# Design review: a minibinder against pyridoxamine 5'-phosphate oxidase

A lone tryptophan stands out in this site on pyridoxamine 5'-phosphate oxidase from Nitrososphaeria, on a surface it shares with other aromatic residues and many arginines and lysines.

Target sequence: MNVENFPFENASYINLETYRKNKQGVRTPVWFVSKNDNIYVVTRENTGKVKRIRNNNEVKIAKCDFRGKVKGPWITARAHIIEQESKEILELRNKKYGFKAKLANLFTLTKGNYVVIAIQI

The starting binder, with 69 residues and three helices: ESEEEEFEDLRDRFFDLADEYARRARRRGNGSIASAFQILALVVEGQELDPDDPDELRELISAAKRLAQ

Structure prediction before any mutation:
């Protein structure tokens, strides 16, 4: 799929809906980067969204603002946790968000290990 | 109100609180405290929090309130 059809190319944030075991949806606004028509989210390993994805890898995503207000259609996708390869994605995140990412990275290092959620539309 | 709605409301209130306390700190000449509130807001914006772990956001709100005193 080429970049012209990728609906998130110019988005700053997405709202990521993941599901509890009882199928209840949980929406979390996230930073993301795009690479080869896939979406990548850097987050802490010990968050609820990572636990939910490990149990159920079907997710929904939509463009949103920084407060999570949805700005586009919800798209169903599949998510996977990448535990071994995060340097390239972290560099892309740092480039996209600039100084904000550098400050957030300092806080993240004090809160445990990070992982990458890979989302394939 | 559901737990997700309560968390979303609390998250929005945190952004308002952090912005107001940063402005107060600047008016009092305390740039270090103003910067601390801005960093806390970036943590919340940067997806470090989740409704299944609400205590982290509650802890951040409490820390912000203590920092404002």
């Amino acid at each position: 799929m080429n970049v012209e059809n990728f609906p998130f190319e110019n988005a700053s944030y997405i709202n990521l809906e993941t599901y509890r075991k009882n199928k209840q949806g949980v929406r979390t606004p996230v930073w993301f980067v795009s690479k080869n028509d896939n979406i990548y989210v850097v987050t802490r390993e010990n968050t609820g969204k990572v636990k939910r994805i490990r149990n159920n890898n079907e997710v929904k995503i939509a463009k949103c603002d920084f407060r999570g207000k949805v700005k586009g259609p919800w798209i169903t996708a599949r998510a996977h946790i990448i535990e071994q390869e995060s340097k390239e994605i972290l560099e892309l995140r740092n480039k996209k968000y600039g100084f904000k990412a550098k400050l957030a990275n300092l806080f993240t290092l004090t809160k445990g290990n990070y992982v990458v959620i890979a989302i394939q539309i | 109100e559901s737990e997700e709605e309560e968390f979303e409301d609390l998250r929005d209130r945190f952004f308002d609180l952090a912005d107001e306390y940063a402005r107060r700190a600047r008016r009092r000449g305390n740039g270090s405290i103003a910067s601390a509130f801005q960093i806390l807001a970036l943590v919340v914006e940067g997806q470090e929090l989740d409704p299944d772990d609400p205590d982290e956001l509650r802890e951040l709100i409490s820390a912000a309130k203590r920092l404002a005193q």

All structures and outcomes here are a model's predictions, plausible but untested by experiment. Each mutant is compared with the parent sequence, the best design so far. Swapped residues are always the binder's.

1. The mutant has tryptophan in place of both Gly46 and Gln47, which end helix 2 and make little contact, and phenylalanine in place of loop residue Glu48, which pairs with target Arg44. Predicted affinity is far lower, and no reliable binding mode emerges. Added bulk or the lost charge may be responsible.

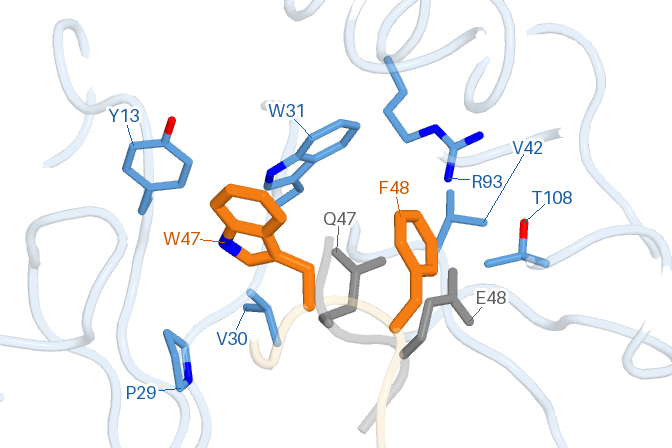
Phenylalanine in place of Glu48 and tryptophan in place of Gln47 (old side chains gray, new orange), with target Pro29, Trp31 and Arg93 in blue. The close-ups each come from a single predicted structure, whose polar contacts are dashed; the text counts only contacts that most of the models share.

2. Isoleucine goes in place of Leu42, which rests against target Lys100 and Leu103 from helix 2. The swap is predicted to improve binding and is carried forward. Ile42 keeps the same partners, so the contacts do not explain the gain.

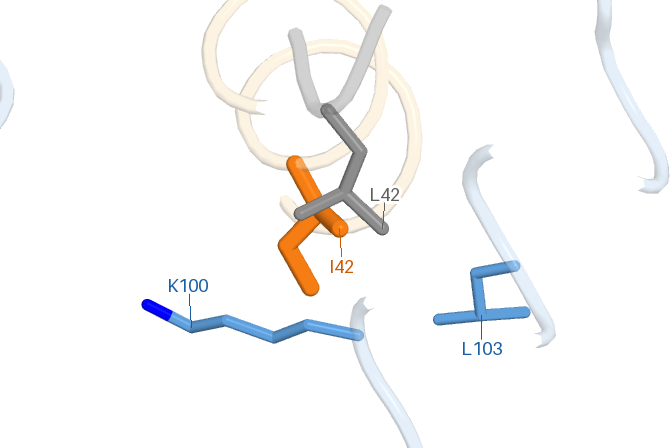
Isoleucine in place of Leu42, with target Lys100 and Leu103.

3. This mutant has aspartate in place of Glu8, arginine in place of both Glu45 and Glu48, and asparagine in place of Glu56. Glu45, in helix 2, hydrogen-bonds to target Tyr13 and Trp31 and pairs with target Lys100. Glu48 and Glu56 pair with target Arg44, while Glu8 grazes target Arg27. The combination is computed to be highly unfavorable, and the binder cannot be placed reliably. The basic site probably repels the new arginines.

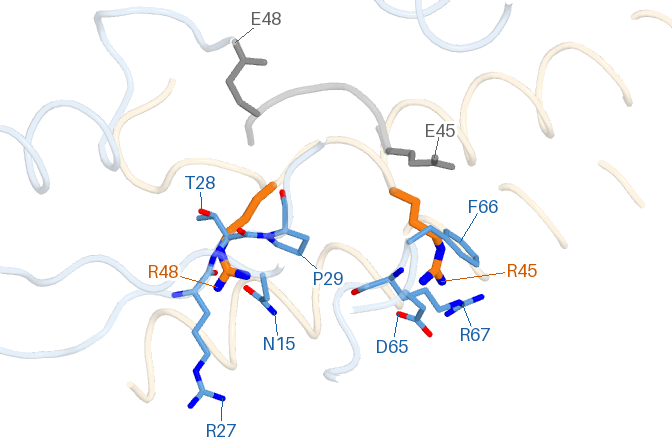
Arginine in place of Glu45 and Glu48, overlaid on the earlier pose, with target Arg27, Pro29, Phe66 and Arg67.

4. Aspartate in place of the peripheral Glu8 accompanies valine in place of Ile39 and asparagine in place of Asp50. Ile39 touches target Phe107, and Asp50, in the loop, forms salt bridges with target Lys49 and Arg52. The mutant is far inferior by the score. It docks differently, with Val39 against the target helix around Leu103 and Asn50 only brushing target Arg44 and Asn46. Neutralizing Asp50 may release an anchor.

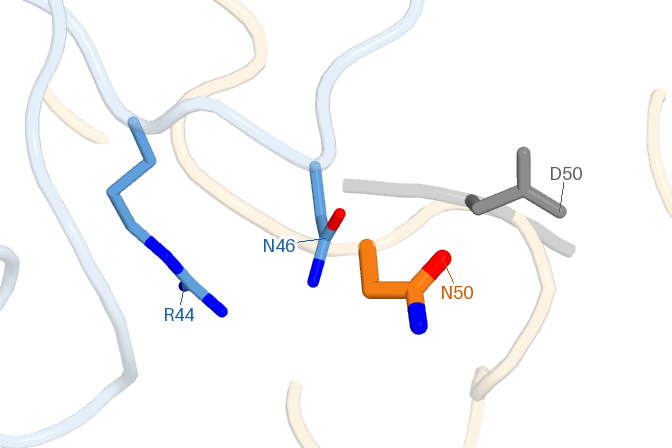
Asparagine in place of Asp50, with the old binder overlaid on the new pose, beside target Arg44 and Asn46.

5. The swaps are glycine in place of Asp12, arginine in place of Glu45 and lysine in place of Asp53. Asp12 pairs with target Arg67, Glu45 pairs with target Lys100, and Asp53 has no lasting partner. Predicted affinity is much lower, with no dependable pose. Removing acids and adding bases likely works against this positive surface.

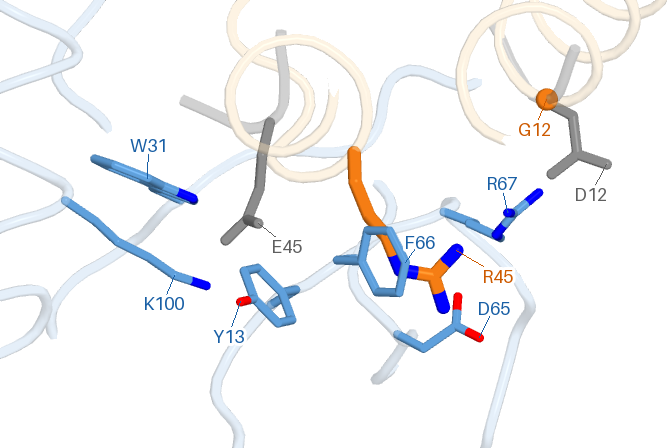
Arginine in place of Glu45 and glycine in place of Asp12, overlaid on the earlier pose, with target Trp31, Arg67 and Lys100.

6. Here asparagine stands in place of Asp16, leucine in place of Glu45 and lysine in place of Glu48. The old acids pair with target Arg67, Lys100 and Arg44, respectively. The set is predicted to impair binding severely, and the docking becomes uncertain, plausibly because those salt bridges vanish together.

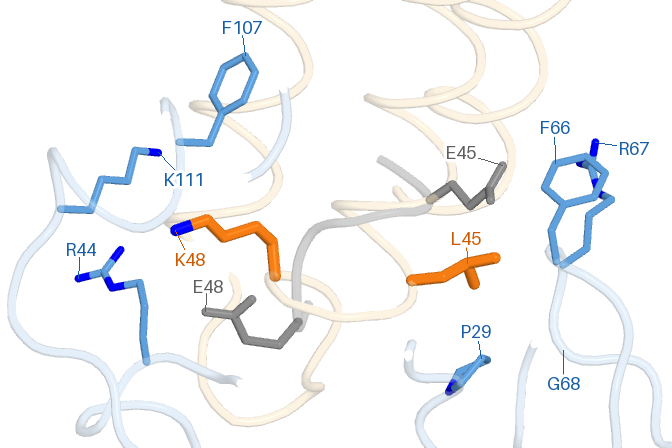
Lysine in place of Glu48 and leucine in place of Glu45, with target Pro29, Arg44 and Phe66.

7. The mutant carries asparagine in place of Asp12, lysine in place of Gly46 and glycine in place of Glu48. The acids pair with target Arg67 and Arg44, respectively, and the Gly46 backbone hydrogen-bonds to target Arg93. Predicted affinity is higher, and all three swaps enter the parent sequence. In a shifted pose, Asn12 still hydrogen-bonds to target Arg67, Lys46 lies against target Trp31, and Lys46 and Gly48 bond backbone to backbone with target Trp31 and Pro29. This close fit may outweigh the repulsion between Lys46 and target Arg93.

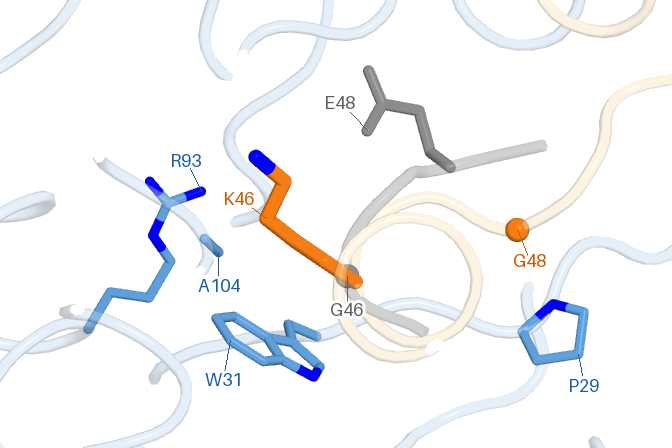
Glycine in place of Glu48 and lysine in place of Gly46, with the old binder overlaid on the new pose, beside target Pro29, Trp31 and Arg93.

8. Leucine goes in place of Gly48, whose backbone bonds to that of target Pro29. The swap is computed to be unfavorable. Leu48 touches target Val30 and Thr43, and its backbone bonds to target Lys49 instead. A side chain here seems to hinder the loop's close approach.

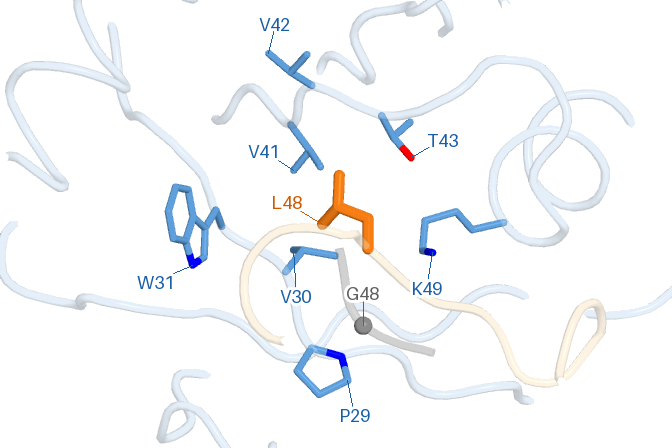
Leucine in place of Gly48, with target Pro29, Val30, Thr43 and Lys49.

9. Helix 1 takes leucine in place of Arg11 and histidine in place of Phe15, while helix 2 takes histidine in place of Glu45. Arg11 bonds to the backbone of target Arg67, Phe15 covers target Phe66 and Arg67, and Glu45 engages target Tyr13, Phe66 and Lys100. By the score, the mutant is far inferior. The pose shifts, both histidines bond to the backbone of target Phe66, and Leu11 retains only its contact with target Pro29. Losing Arg11's hydrogen bond may matter, though that swap is not isolated.

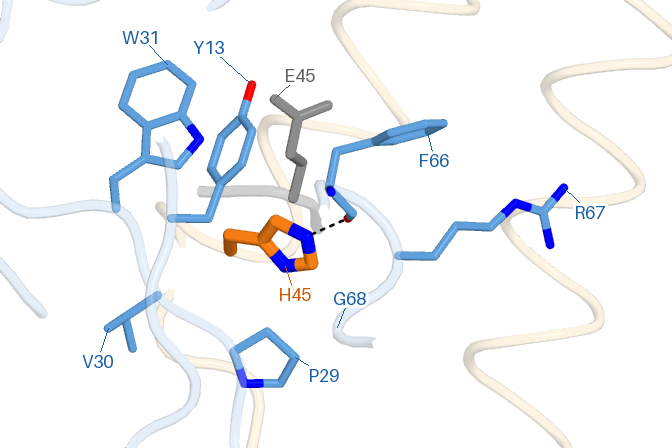
Histidine in place of Glu45, with target Tyr13, Trp31 and Phe66.

10. This mutant has aspartate in place of Asn12, isoleucine in place of Glu45 and threonine in place of Glu59. Asn12 bonds to target Arg67, Glu45 to target Tyr13 and Lys100, and Glu59 in helix 3 touches target Leu109 and Thr110. Predicted affinity is lower. Ile45 nestles among the target's aromatics, but Asp12 hardly reaches target Arg67 and Thr59 loses contact. The new packing apparently does not repay these losses.

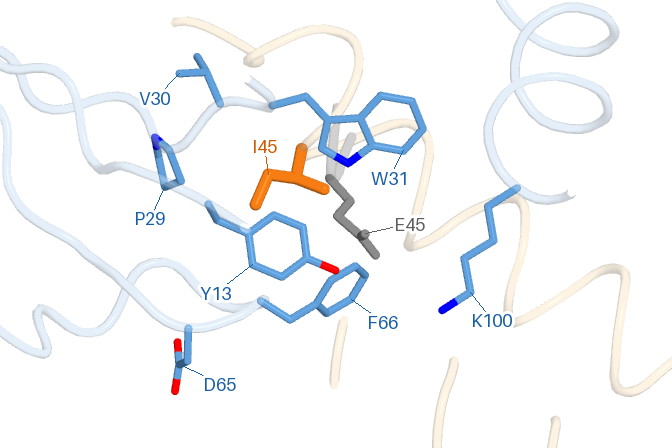
Isoleucine in place of Glu45, with target Tyr13, Trp31, Phe66 and Lys100.

11. The swaps are alanine in place of Ile42, histidine in place of Glu45 and glutamate in place of Asp53. Ile42 touches target Trp31, Lys100 and Leu103, Glu45 bonds to target Tyr13 and Lys100, and Asp53 pairs with target Arg44. Together they are predicted to improve binding, and all are kept. His45 sits among the target's aromatics and bonds to the target backbone at Pro29, Trp31 and Phe66. Glu53 adds hydrogen bonds to target Thr47 and Gly48, while Ala42 makes little contact. Since His45 also appears in mutant 9, its value may depend on its neighbors, or the gain may come from Glu53's longer reach.

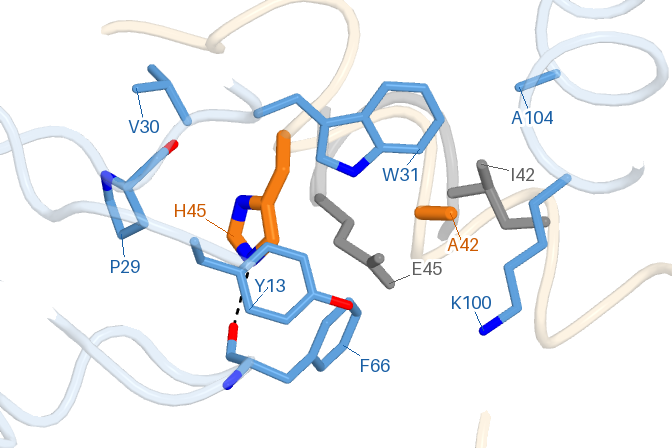
Histidine in place of Glu45 and alanine in place of Ile42, with target Tyr13, Trp31, Phe66 and Lys100.

12. Tyrosine in place of Phe15 comes with glutamate in place of both Lys46 and Gln47. Phe15 lies on target Phe66 and Arg67, Lys46 touches target Trp31 and bonds to target Asn105 and Thr108, and Gln47 bonds to target Thr43 and Tyr114. The result is computed to be strongly unfavorable. Tyr15 keeps the same partners and Glu47 gains a salt bridge with target Arg44, but Glu46 lacks the lysine's hydrogen bonds. Reach and hydrogen bonding may count for more than charge matching at binder position 46.

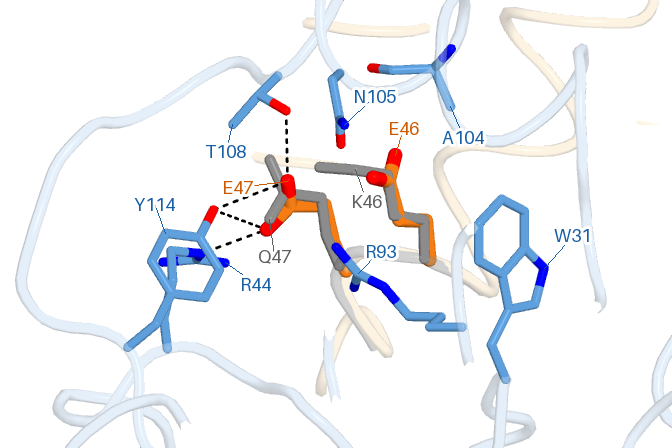
Glutamate in place of Lys46 and Gln47, with target Trp31, Arg44, Asn105 and Tyr114.

13. The mutant has tryptophan in place of Glu8, glutamine in place of Glu53 and tyrosine in place of Leu60. Glu8 skims target Arg27, Glu53 engages target Arg44, Thr47 and Gly48, and Leu60 meets target Leu109. Predicted affinity is far lower. Trp8 gains packing along target Arg27 to Pro29, but Gln53 forms no salt bridge and Tyr60 merely brushes target Thr108. Either loss could contribute.

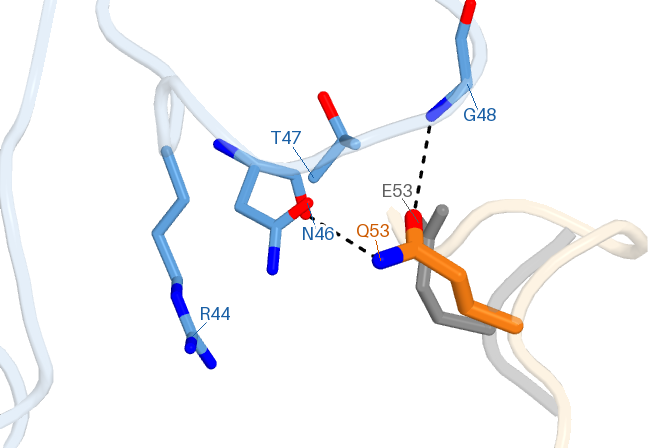
Glutamine in place of Glu53, with target Arg44, Asn46, Thr47 and Gly48.

14. Serine goes in place of Glu4, tryptophan in place of both Asp16 and Ala42, and glutamine in place of Asp52. Glu4 pairs with target Arg20, Asp16 with target Arg67, and Asp52 with target Arg20 and Arg52, while Ala42 grazes target Trp31 and Phe66. The swaps are predicted to impair binding greatly, leaving no trustworthy pose. Lost salt bridges and crowding are both plausible causes.

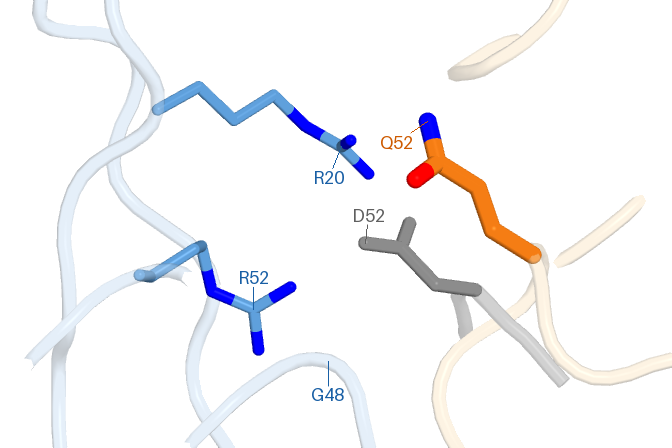
Glutamine in place of Asp52, with target Arg20, Gly48 and Arg52.

15. This mutant carries histidine in place of Glu1, glutamate in place of Asn12 and tyrosine in place of Gly48. Glu1 and Asn12 lightly touch target Gln24 and Arg67, respectively, and the Gly48 backbone now bonds to target Lys49. It is much inferior by the score. Glu12 gains a salt bridge with target Arg67 and Tyr48 keeps the backbone bond, but binder His45 loses its bonds to target Pro29 and Trp31. As in mutant 8, bulk at position 48 may disturb the backbone fit.

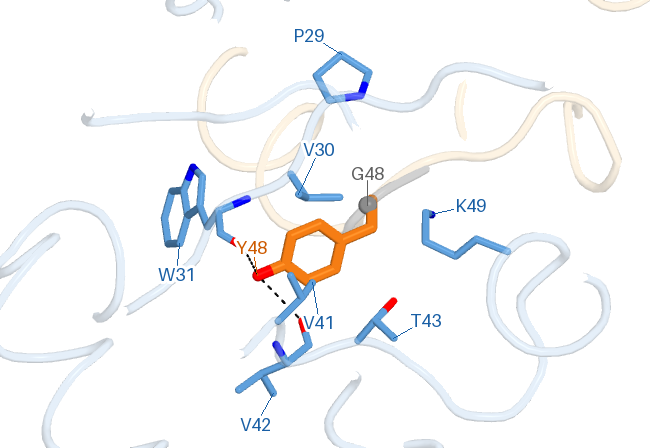
Tyrosine in place of Gly48, with target Pro29, Trp31, Thr43 and Lys49.

16. The swaps are glutamine in place of Glu4, threonine in place of Leu17, glutamate in place of His45 and arginine in place of Lys65. Glu4 contacts target Arg20, Gln24 and Val26, His45 sits among the target's aromatics, and the other two have no steady partners. The set is computed to be favorable and is retained. Gln4 bonds to the backbone of target Arg27, and Glu45 again bonds to target Tyr13, Trp31 and Lys100. These bonds may explain the gain, although Thr17 and Arg65, still without partners, could act indirectly.

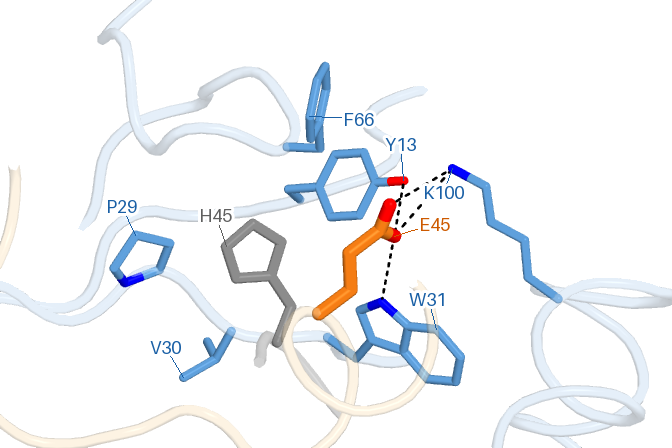
Glutamate in place of His45, with target Tyr13, Trp31, Phe66 and Lys100.

Mutant 16 is the best design overall, with far higher predicted affinity than the start. It differs by Gln4, Asn12, Thr17, Ala42, Lys46, Gly48, Glu53 and Arg65.

Final sequence: ESEQEEFEDLRNRFFDTADEYARRARRRGNGSIASAFQILAAVVEKQGLDPDEPDELRELISAARRLAQ

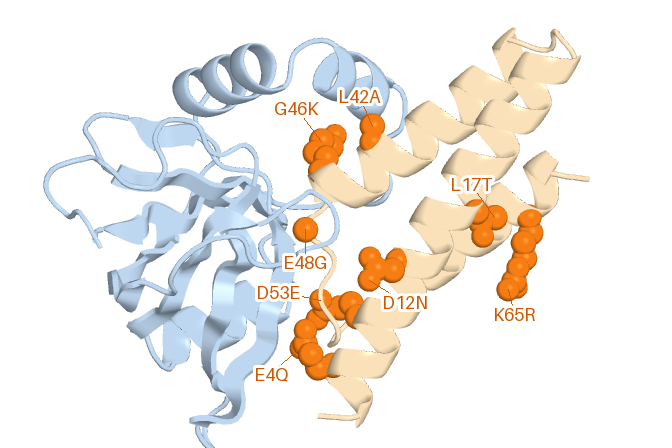
The final complex, with the target pale blue, the binder pale orange and side chains that differ from the start as orange spheres.

The predictions favor a binder that fits the end of helix 2 closely against target Trp31. That means glutamate at binder position 45 (histidine works in one context), lysine at 46 and glycine at 48. Around this center, they favor acids at binder positions 50, 52, 53 and 56, facing target Arg20, Arg44, Lys49 and Arg52. Binder Arg11, Asn12, Phe15 and Asp16 hold target Phe66 and Arg67, while aliphatic side chains at binder positions 39, 42, 43 and 60 cover target Leu103, Ala104, Phe107 and Leu109.

The predictions disfavor bulky residues at binder position 48, arginine or aliphatic residues at 45, and neutralizing the loop acids at 50, 52 and 53. Extra acids do not guarantee higher predicted affinity, even when they form salt bridges. Only positions 42 and 48 are tested by single swaps, so the other preferences are inferred from combinations and modelled contacts.